User: The target is a DUF4286 family protein from Bacteroidales.

Target sequence: MAEKLVLNTSFHVDKSVEQEFLRWLGEDFLAGLKADGCPFEVEAVSRLLMTVEEGLASYAVRVAAPSLNLDEAVARWETYLSGERLGAMQQHLGNRMLFFTTPMEDIEL

Starting nanobody, numbered sequentially along the chain: QVQLVESGGGLVQVGGSLRLSCVVSGSVLYVHNLGWYRQAPGKRREMVADIMFAGGTIYAGSVKGRFTISRDNAKKTSYLQMNNVKPEDTGVYYCRLVNPNIYWGQGTQVTVSS

Predicted structure:
């Protein structure tokens, strides 16, 4: 039974900055995974079709960590999240971009 | 119902220190990212610090090196240690939880005086 560790990061962004966020997400944050040698593979980027709160758009970024166990994956991912790419965007957007990460395991039924 | 209650605000002299606490209460199984934000009169609420579940942290450039965020997962509590405070640190400090809903505390006033 092969179980796959996945980290799902949810972003809640103010709709007024949604397009700027999406450009940054693709062109800087996710592109940076390869450029920075991060051992994560992007599996999906999804927009949530139900709102968390009026005026927000929400996105789920799903990455796999096939070479890491849970503790290693969470620590390495949080290191990436604490880096300059996300830090600069969060400084720029303030409370207009919020996020959190949920570790998951894909299972076969 | 989830509630965030800040404490520890007050008057502090320039160069001094203050420690803020935020306790999360209510029916919350898991406390994800906890953050501290601040708002001065006439300004937008701005990020100060954020701490992730496993302890990863993000700081605004204006507070890096002076403020330290920490958490106690067992107590569902976030702390903001404010050292070497400056007049520009004056404002209302808000605790924030993202999980997956967004919760804010009511705020605690910090006033830095000379």
């Amino acid at each position: 039974m092969a179980e796959k560790l996945v980290l799902n990061t949810s972003f809640h962004v103010d709709k007024s900055v949604e397009q700027e966020f999406l450009r940054w997400l693709g062109e800087d944050f996710l592109a940076g995974l390869k450029a920075d040698g991060c051992p994560f593979e992007v599996e999906a980027v999804s927009r949530l079709l139900m709102t968390v709160e009026e005026g927000l758009a929400s996105y789920a970024v799903r990455v796999a960590a096939p070479s890491l166990n849970l503790d290693e994956a969470v620590a390495r991912w949080e290191t990436y999240l604490s880096g300059e790419r996300l830090g600069a965007m969060q400084q720029h957007l303030g409370n207009r971009m919020l996020f959190f990460t949920t570790p998951m395991e894909d299972i076969e039924l | 119902q989830v509630q965030l209650v800040e404490s520890g605000g007050g008057l502090v002299q320039v160069g001094g220190s203050l420690r803020l606490s935020c306790v999360v209460s209510g029916s919350v199984l898991y406390v994800h990212n906890l953050g501290w934000y601040r708002q001065a009169p006439g300004k937008r609420r701005e990020m100060v610090a954020d701490i992730m579940f496993a302890g990863g942290t993000i700081y605004a450039g204006s507070v890096k090196g002076r403020f330290t965020i920490s958490r106690d997962n067992a107590k569902k509590t976030s702390y903001l240690q404010m050292n070497n405070v400056k007049p520009e640190d004056t404002g209302v400090y808000y605790c924030r939880l993202v999980n997956p809903n967004i919760y804010w505390g009511q705020g605690t006033q910090v006033t830095v005086s000379s």

Advisor: All structures and outcomes here are computed rather than measured, with each effect drawn from comparing predicted complexes.

User: Would swapping the starting design for the Gly55Arg + Gly56Asp + Pro100Val variant improve predicted binding?

Advisor: No, it is a setback, so the starting design remains the reference. Both CDR2 glycines originally make backbone hydrogen bonds to the target's Glu78, while CDR3's Pro100 bonds through its backbone to target His12 and rests on target Phe100. The variant has no reliable placement, and no single edit can be blamed.

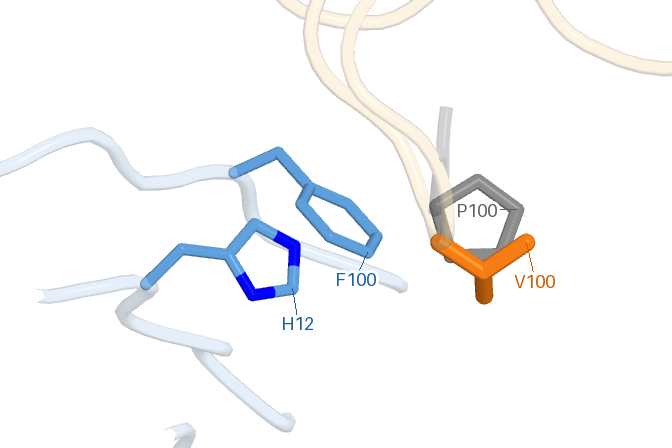
Pro100Val near target His12 and Phe100, with the old side chain gray, the new one orange and target residues blue. These views use one predicted model apiece and draw its polar contacts as dashes; a bond that most other predictions lack is treated as absent in the text.

User: Is binding gained or reduced with His32Trp + Met52Asn + Ile58Trp?

Advisor: Greatly reduced, in the prediction. In the reference, CDR1's His32 lies against target Phe100, Met52 against target Glu78, Leu81 and Phe99, and Ile58 against that same Phe99. The variant finds no convincing pose; two bulky rings and a polar replacement for methionine may suit this largely hydrophobic surface poorly.

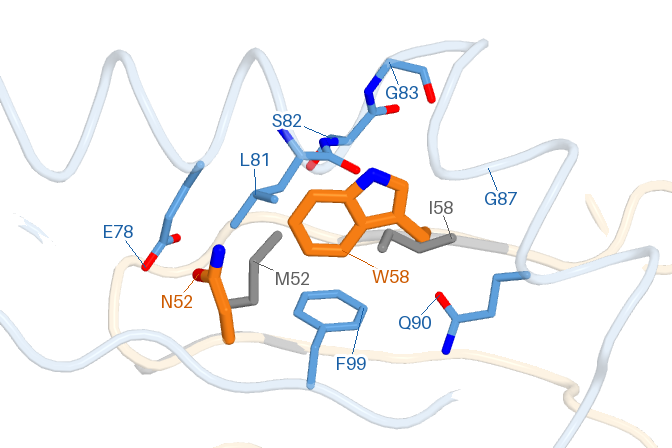
Ile58Trp and Met52Asn, laid onto the reference pose, near target Glu78, Leu81 and Phe99.

User: Is complex formation favoured or disfavoured by Val98Ile + Pro100Leu?

Advisor: The model disfavours it. The binder's Val98 sits on target Leu98 and Phe100, with Pro100 beside it. Both replacements are hydrophobic but larger, so crowding or the loss of proline's rigidity could be responsible, though the pose is too uncertain to tell.

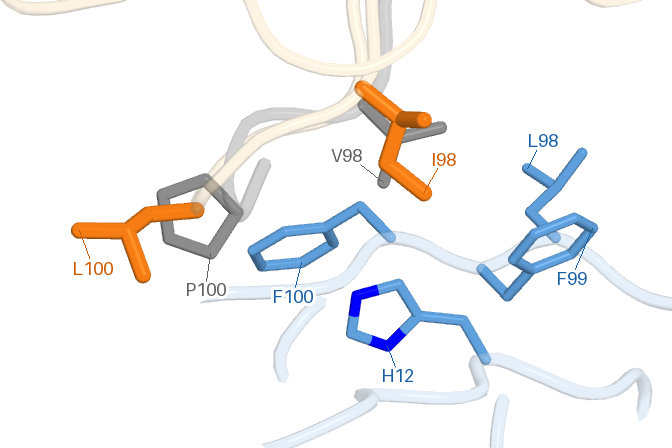
Val98Ile and Pro100Leu near target His12, Leu98 and Phe100.

User: Does Asn33Thr + Ala54Phe + Ile58Arg reduce how well the binder holds on?

Advisor: Yes, the predicted hold is much weaker. In the reference, Asn33 hydrogen-bonds to the backbone of target Phe99 and touches Phe100, Ala54's backbone bonds to target Glu78, and Ile58 contacts Phe99. All these sites change at once, and no dependable pose emerges to separate their effects.

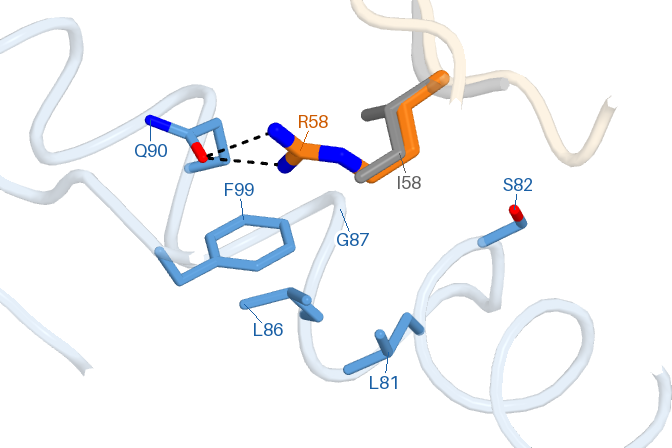
Ile58Arg near target Leu81, Gln90 and Phe99.

User: Which binds more tightly, the His32Phe + Asn33Tyr variant or the reference?

Advisor: The reference, by a wide predicted margin. Both original residues lie against target Phe100, and Asn33 also reaches the strand's backbone. Adjacent large aromatics may not fit there, although the variant cannot be placed with confidence.

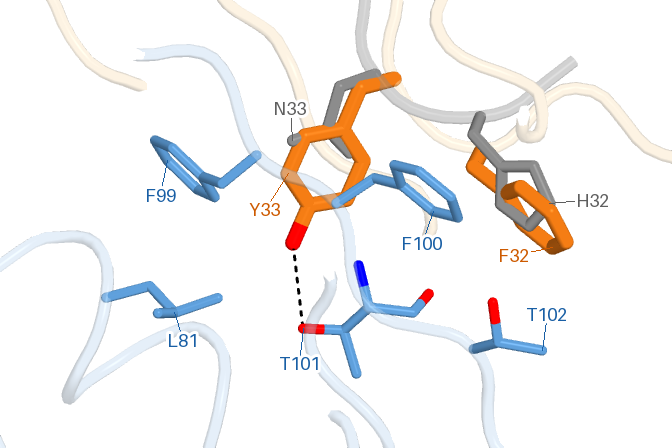
Asn33Tyr and His32Phe near target Phe99, Phe100 and Thr101.

User: What happens to affinity when Arg96His is introduced into the binder?

Advisor: Predicted affinity holds steady, and the reference stays. This CDR3 arginine leans on target Leu98, which the shorter histidine only grazes. That contact apparently contributes little here.

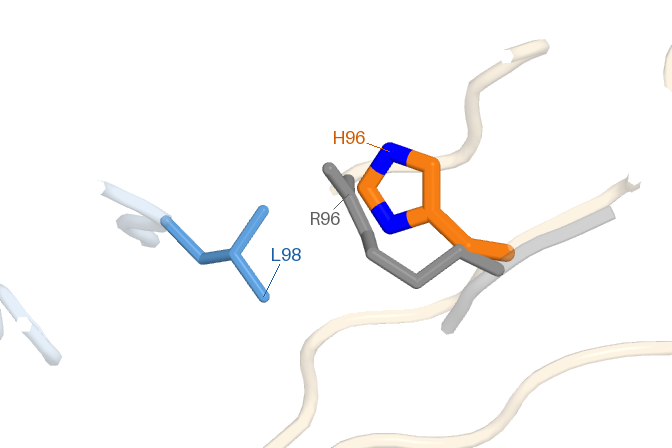
Arg96His beside target Leu98.

User: Would the His32Pro variant be an improvement on the reference?

Advisor: Yes, a large predicted improvement, and it becomes the reference. Proline keeps histidine's contact with target Phe100, and the binder's nearby Tyr30 gains a hydrogen bond to the backbone of target Thr101. Proline restricts backbone motion, so it plausibly holds CDR1 in a shape that presents Tyr30 to the strand.

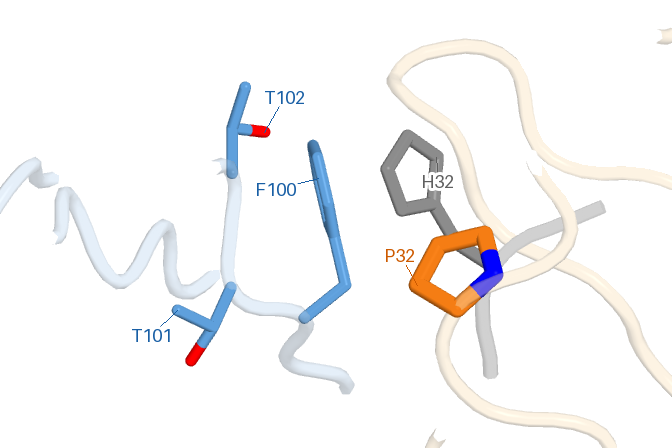
His32Pro near target Phe100, Thr101 and Thr102.

User: Is binding gained or reduced with Phe53Ile + Gly56Ala?

Advisor: Gained, according to the model, and both edits are carried forward. Both CDR2 positions keep their backbone bonds to target Glu78, and alanine's methyl now nestles against it too. The binder's Asp50 gains a hydrogen bond to target Gln90, and Ile58 meets target Ser82 as Thr57 loses its bond there. The loop may sit more snugly on the helix, but neither edit is isolated.

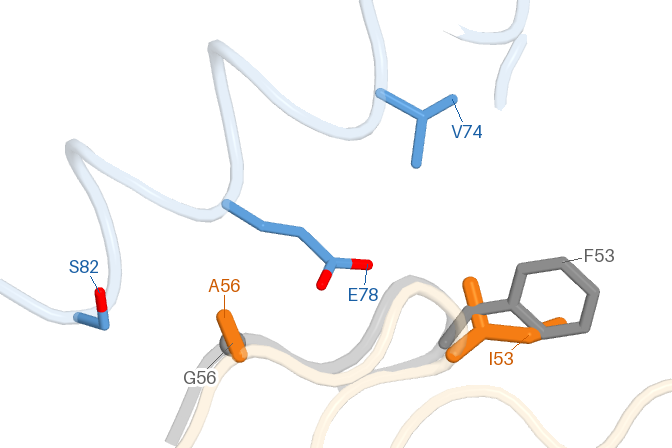
Gly56Ala and Phe53Ile near target Val74, Glu78 and Ser82.

User: Is complex formation favoured or disfavoured by Ile53Glu + Arg96Tyr + Val98Asp?

Advisor: Strongly disfavoured in the prediction. The new glutamate keeps the backbone bond to target Glu78, and tyrosine still touches target Leu98, but aspartate loses valine's contact with that leucine. The binder's Asp50 and Pro100 also lose their hydrogen bonds. Acidic side chains beside Glu78 and on a hydrophobic patch are both plausible costs.

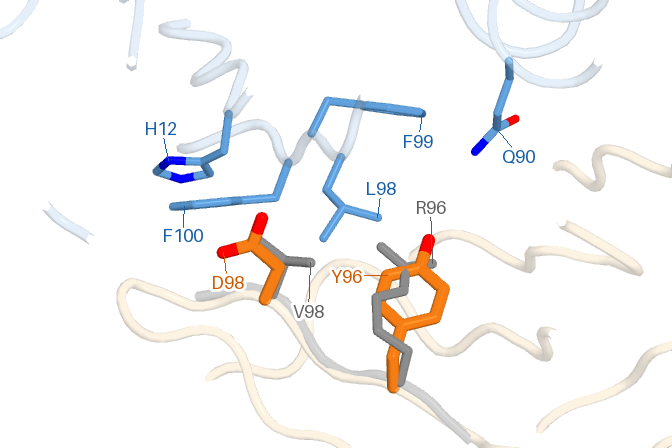
Val98Asp and Arg96Tyr near target His12, Leu98 and Phe100.

User: Does Ile102Thr weaken the binder's hold?

Advisor: No, the modelled hold is unaffected, and the edit is not kept. This CDR3 isoleucine touches target His12 and Leu98. Threonine retains Leu98 and trades His12 for backbone and side-chain hydrogen bonds to target Glu53, while the binder's Asn33 slips off target Phe100. Gains and losses seem to cancel.

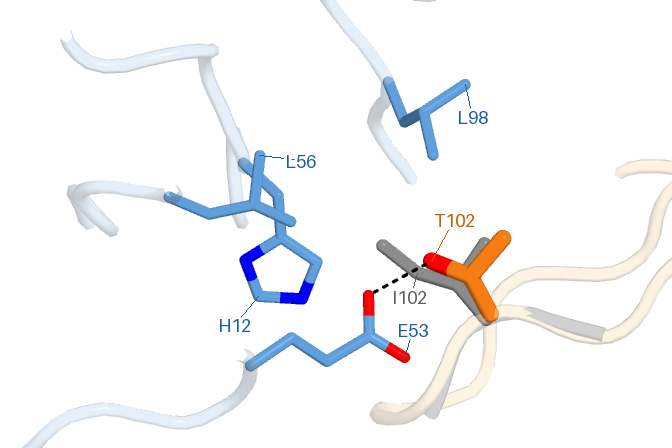
Ile102Thr near target His12, Glu53 and Leu98.

User: Which binds more tightly, the Ile53Tyr variant or the reference?

Advisor: Neither; they look equivalent in the prediction, so the reference stands. Both residues bond to target Glu78 through the backbone, which may explain the tolerance. The binder's Ala54 gains contact with target Ala75, while Asn33 loses target Phe100.

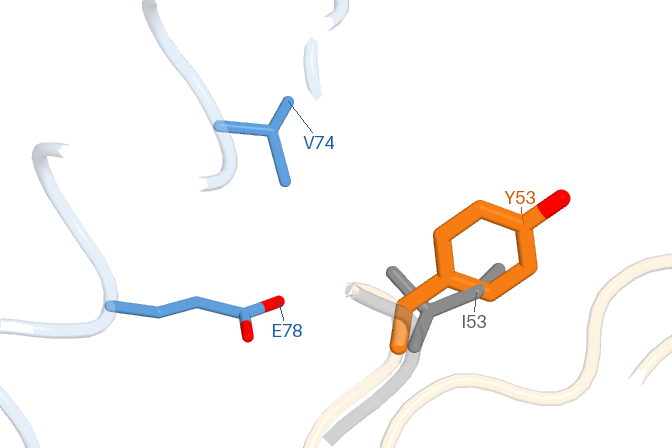
Ile53Tyr near target Val74 and Glu78.

User: What happens to affinity with Ala54Ile?

Advisor: Predicted affinity falls. Isoleucine keeps alanine's backbone bond to target Glu78 and adds packing against Val74, Ala75 and Glu78, but the binder's Gly55 loses its own bond to that glutamate. The branched side chain may nudge the loop out of position, costing more than the packing returns.

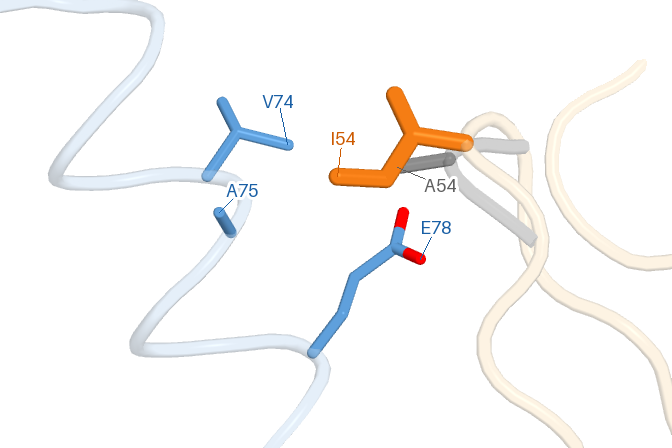
Ala54Ile near target Val74, Ala75 and Glu78.

User: Would the Ile53Tyr + Ile102Thr candidate improve on the reference?

Advisor: No, it is a lateral change in the model and is not adopted. Tyr53 keeps the backbone bond to target Glu78, and Thr102 again bonds to target Glu53. The binder's Tyr30 and Ala54 gain contacts with target Pro103 and Ala75, respectively, but Asn33 and Pro100 leave target Phe100, and Asp50 loses its bond to target Gln90.

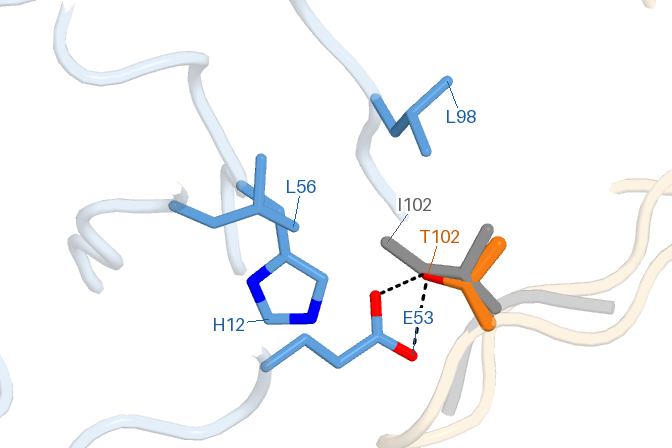
Ile102Thr in the paired candidate, near target His12, Glu53 and Leu98.

User: Is binding gained or reduced with Asn99Ile + Pro100Phe?

Advisor: Reduced, as predicted binding goes. The binder's Asn99 only brushes target Phe100, whereas isoleucine makes a backbone bond to target His12. The new phenylalanine keeps proline's His12 bond but lies on target Met50 instead of Phe100. Losing that packing, or proline's stiffness, may outweigh the additions.

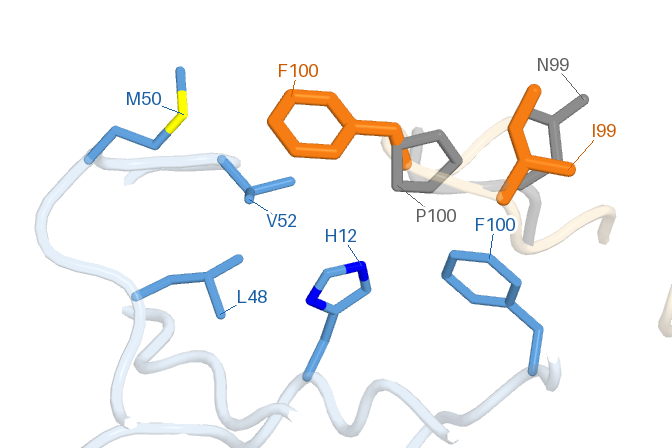
Pro100Phe and Asn99Ile near target His12, Met50 and Phe100.

User: Is complex formation favoured or disfavoured by Val98Thr + Asn101Tyr + Ile102Thr?

Advisor: The model favours it, and this candidate becomes the reference. Thr98 stays on target Phe100 but gives up Leu98. Tyr101 rests against target Glu53, where asparagine had no consistent contact, and Thr102 hydrogen-bonds to the same glutamate. The binder's Asn33 loses its hold on target Phe99 and Phe100. Since Ile102Thr alone is neutral, the gain probably needs at least one of the other edits.

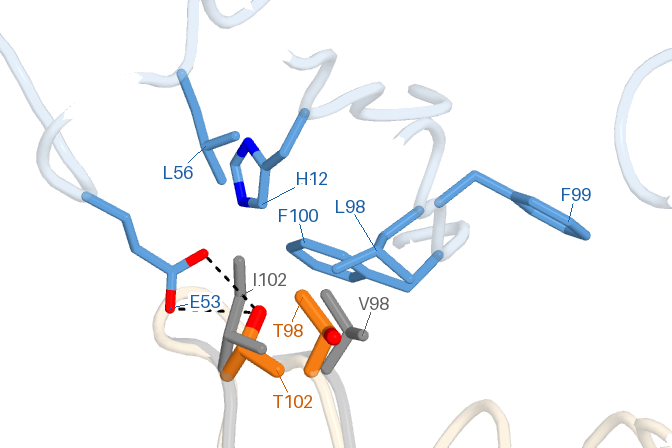
Ile102Thr and Val98Thr near target Glu53, Leu98 and Phe100.

User: Does Ile53Tyr + Tyr101Lys loosen the binder's hold?

Advisor: No, the predicted hold becomes firmer, making this the new reference. Tyr53 preserves the backbone bond to target Glu78. Lys101 lies against target Glu53 as tyrosine did, now offering an opposite charge. The binder's Tyr30, Tyr37 and Met47 gain contacts with target Pro103, Leu98 and Gln91, respectively, while Pro100 leaves target Phe100. Ile53Tyr's earlier neutrality points toward the lysine, but the background differs, so credit is uncertain.

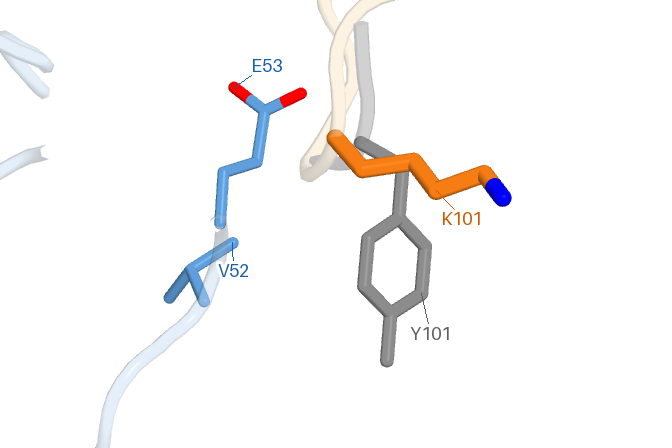
Tyr101Lys near target Val52 and Glu53.

User: Which binds more tightly, the Pro32Leu variant or the reference?

Advisor: The reference is predicted to bind far more tightly. Leucine still touches target Phe100, and the binder's Asn33 and Pro100 regain contacts there. However, Tyr30 loses both target Thr101 and Pro103, and the binder's Ala60 leaves target Gln91. This supports the idea that proline matters for loop shape more than for its own packing.

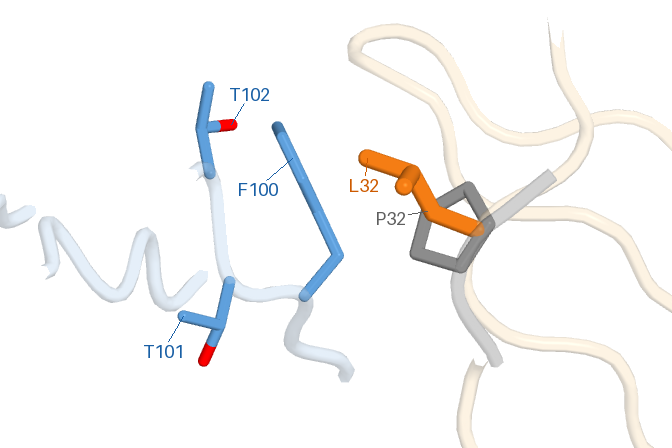
Pro32Leu near target Phe100, Thr101 and Thr102.

User: What happens to affinity with Tyr53Val + Ala56Arg?

Advisor: Predicted affinity falls sharply. Both backbone bonds to target Glu78 survive, and arginine adds packing and a hydrogen bond to target Thr79. Yet the binder's Met52, Met47 and Tyr30 lose contact with target Phe99, Gln91 and Pro103, respectively. The long side chain may shift the whole binder, though valine could contribute too.

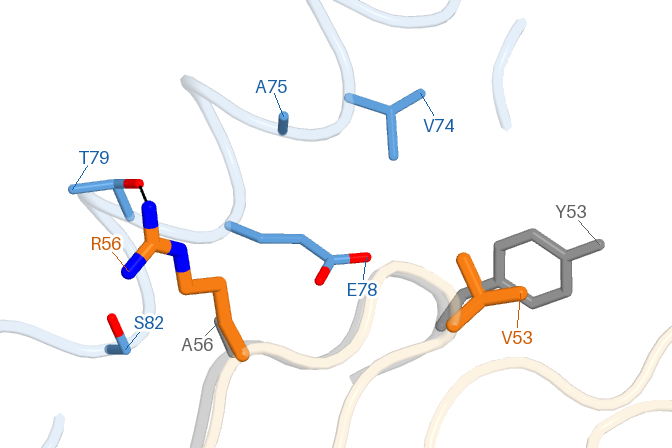
Ala56Arg and Tyr53Val near target Glu78, Thr79 and Ser82.

User: Which design is best overall?

Advisor: The one carrying His32Pro + Phe53Tyr + Gly56Ala + Val98Thr + Asn101Lys + Ile102Thr. It has a confidently modelled interface and is predicted to bind far better than the starting nanobody.

Its sequence: QVQLVESGGGLVQVGGSLRLSCVVSGSVLYVPNLGWYRQAPGKRREMVADIMYAGATIYAGSVKGRFTISRDNAKKTSYLQMNNVKPEDTGVYYCRLTNPKTYWGQGTQVTVSS

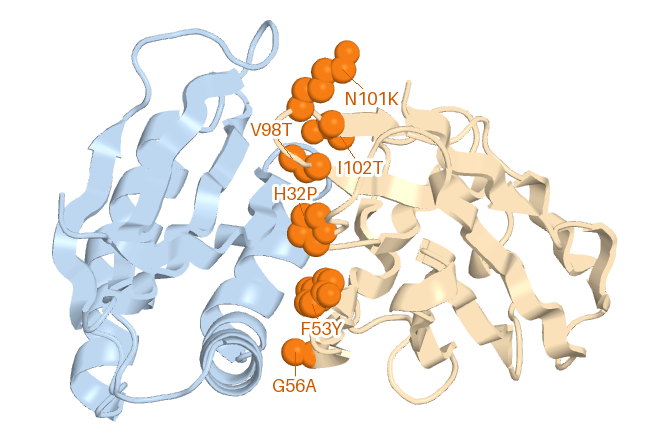
The whole final complex, with the target pale blue, the binder pale orange and side chains that differ from the start as orange spheres.

User: What does this target want from a binder?

Advisor: The predictions favour gripping its helical face and neighbouring strand together. In CDR1, they favour proline at 32 against target Phe100, with Tyr30 reaching target Thr101 and Pro103. In CDR2, the backbone of positions 53 to 56 bonds to target Glu78: 53 accepts isoleucine or tyrosine, while 54 to 56 do best with small residues. The binder's hydrophobic Met52 bridges helix and strand, and framework Tyr37, Met47 and Trp104 cover target Leu98, Gln90, Gln91 and Asn95.

In CDR3, the favoured combination is a compact, uncharged residue at 98, proline at 100 bonding to target His12, and lysine at 101 with threonine at 102 facing target Glu53.

The clearest things to avoid are leucine at 32 and isoleucine at 54. Large aromatics at 32 and 33, bulky replacements at 56 or 58, acids at 53 or 98, and replacing Pro100 also fare poorly, though only in combined edits. Added contacts often fail to pay when existing ones are displaced.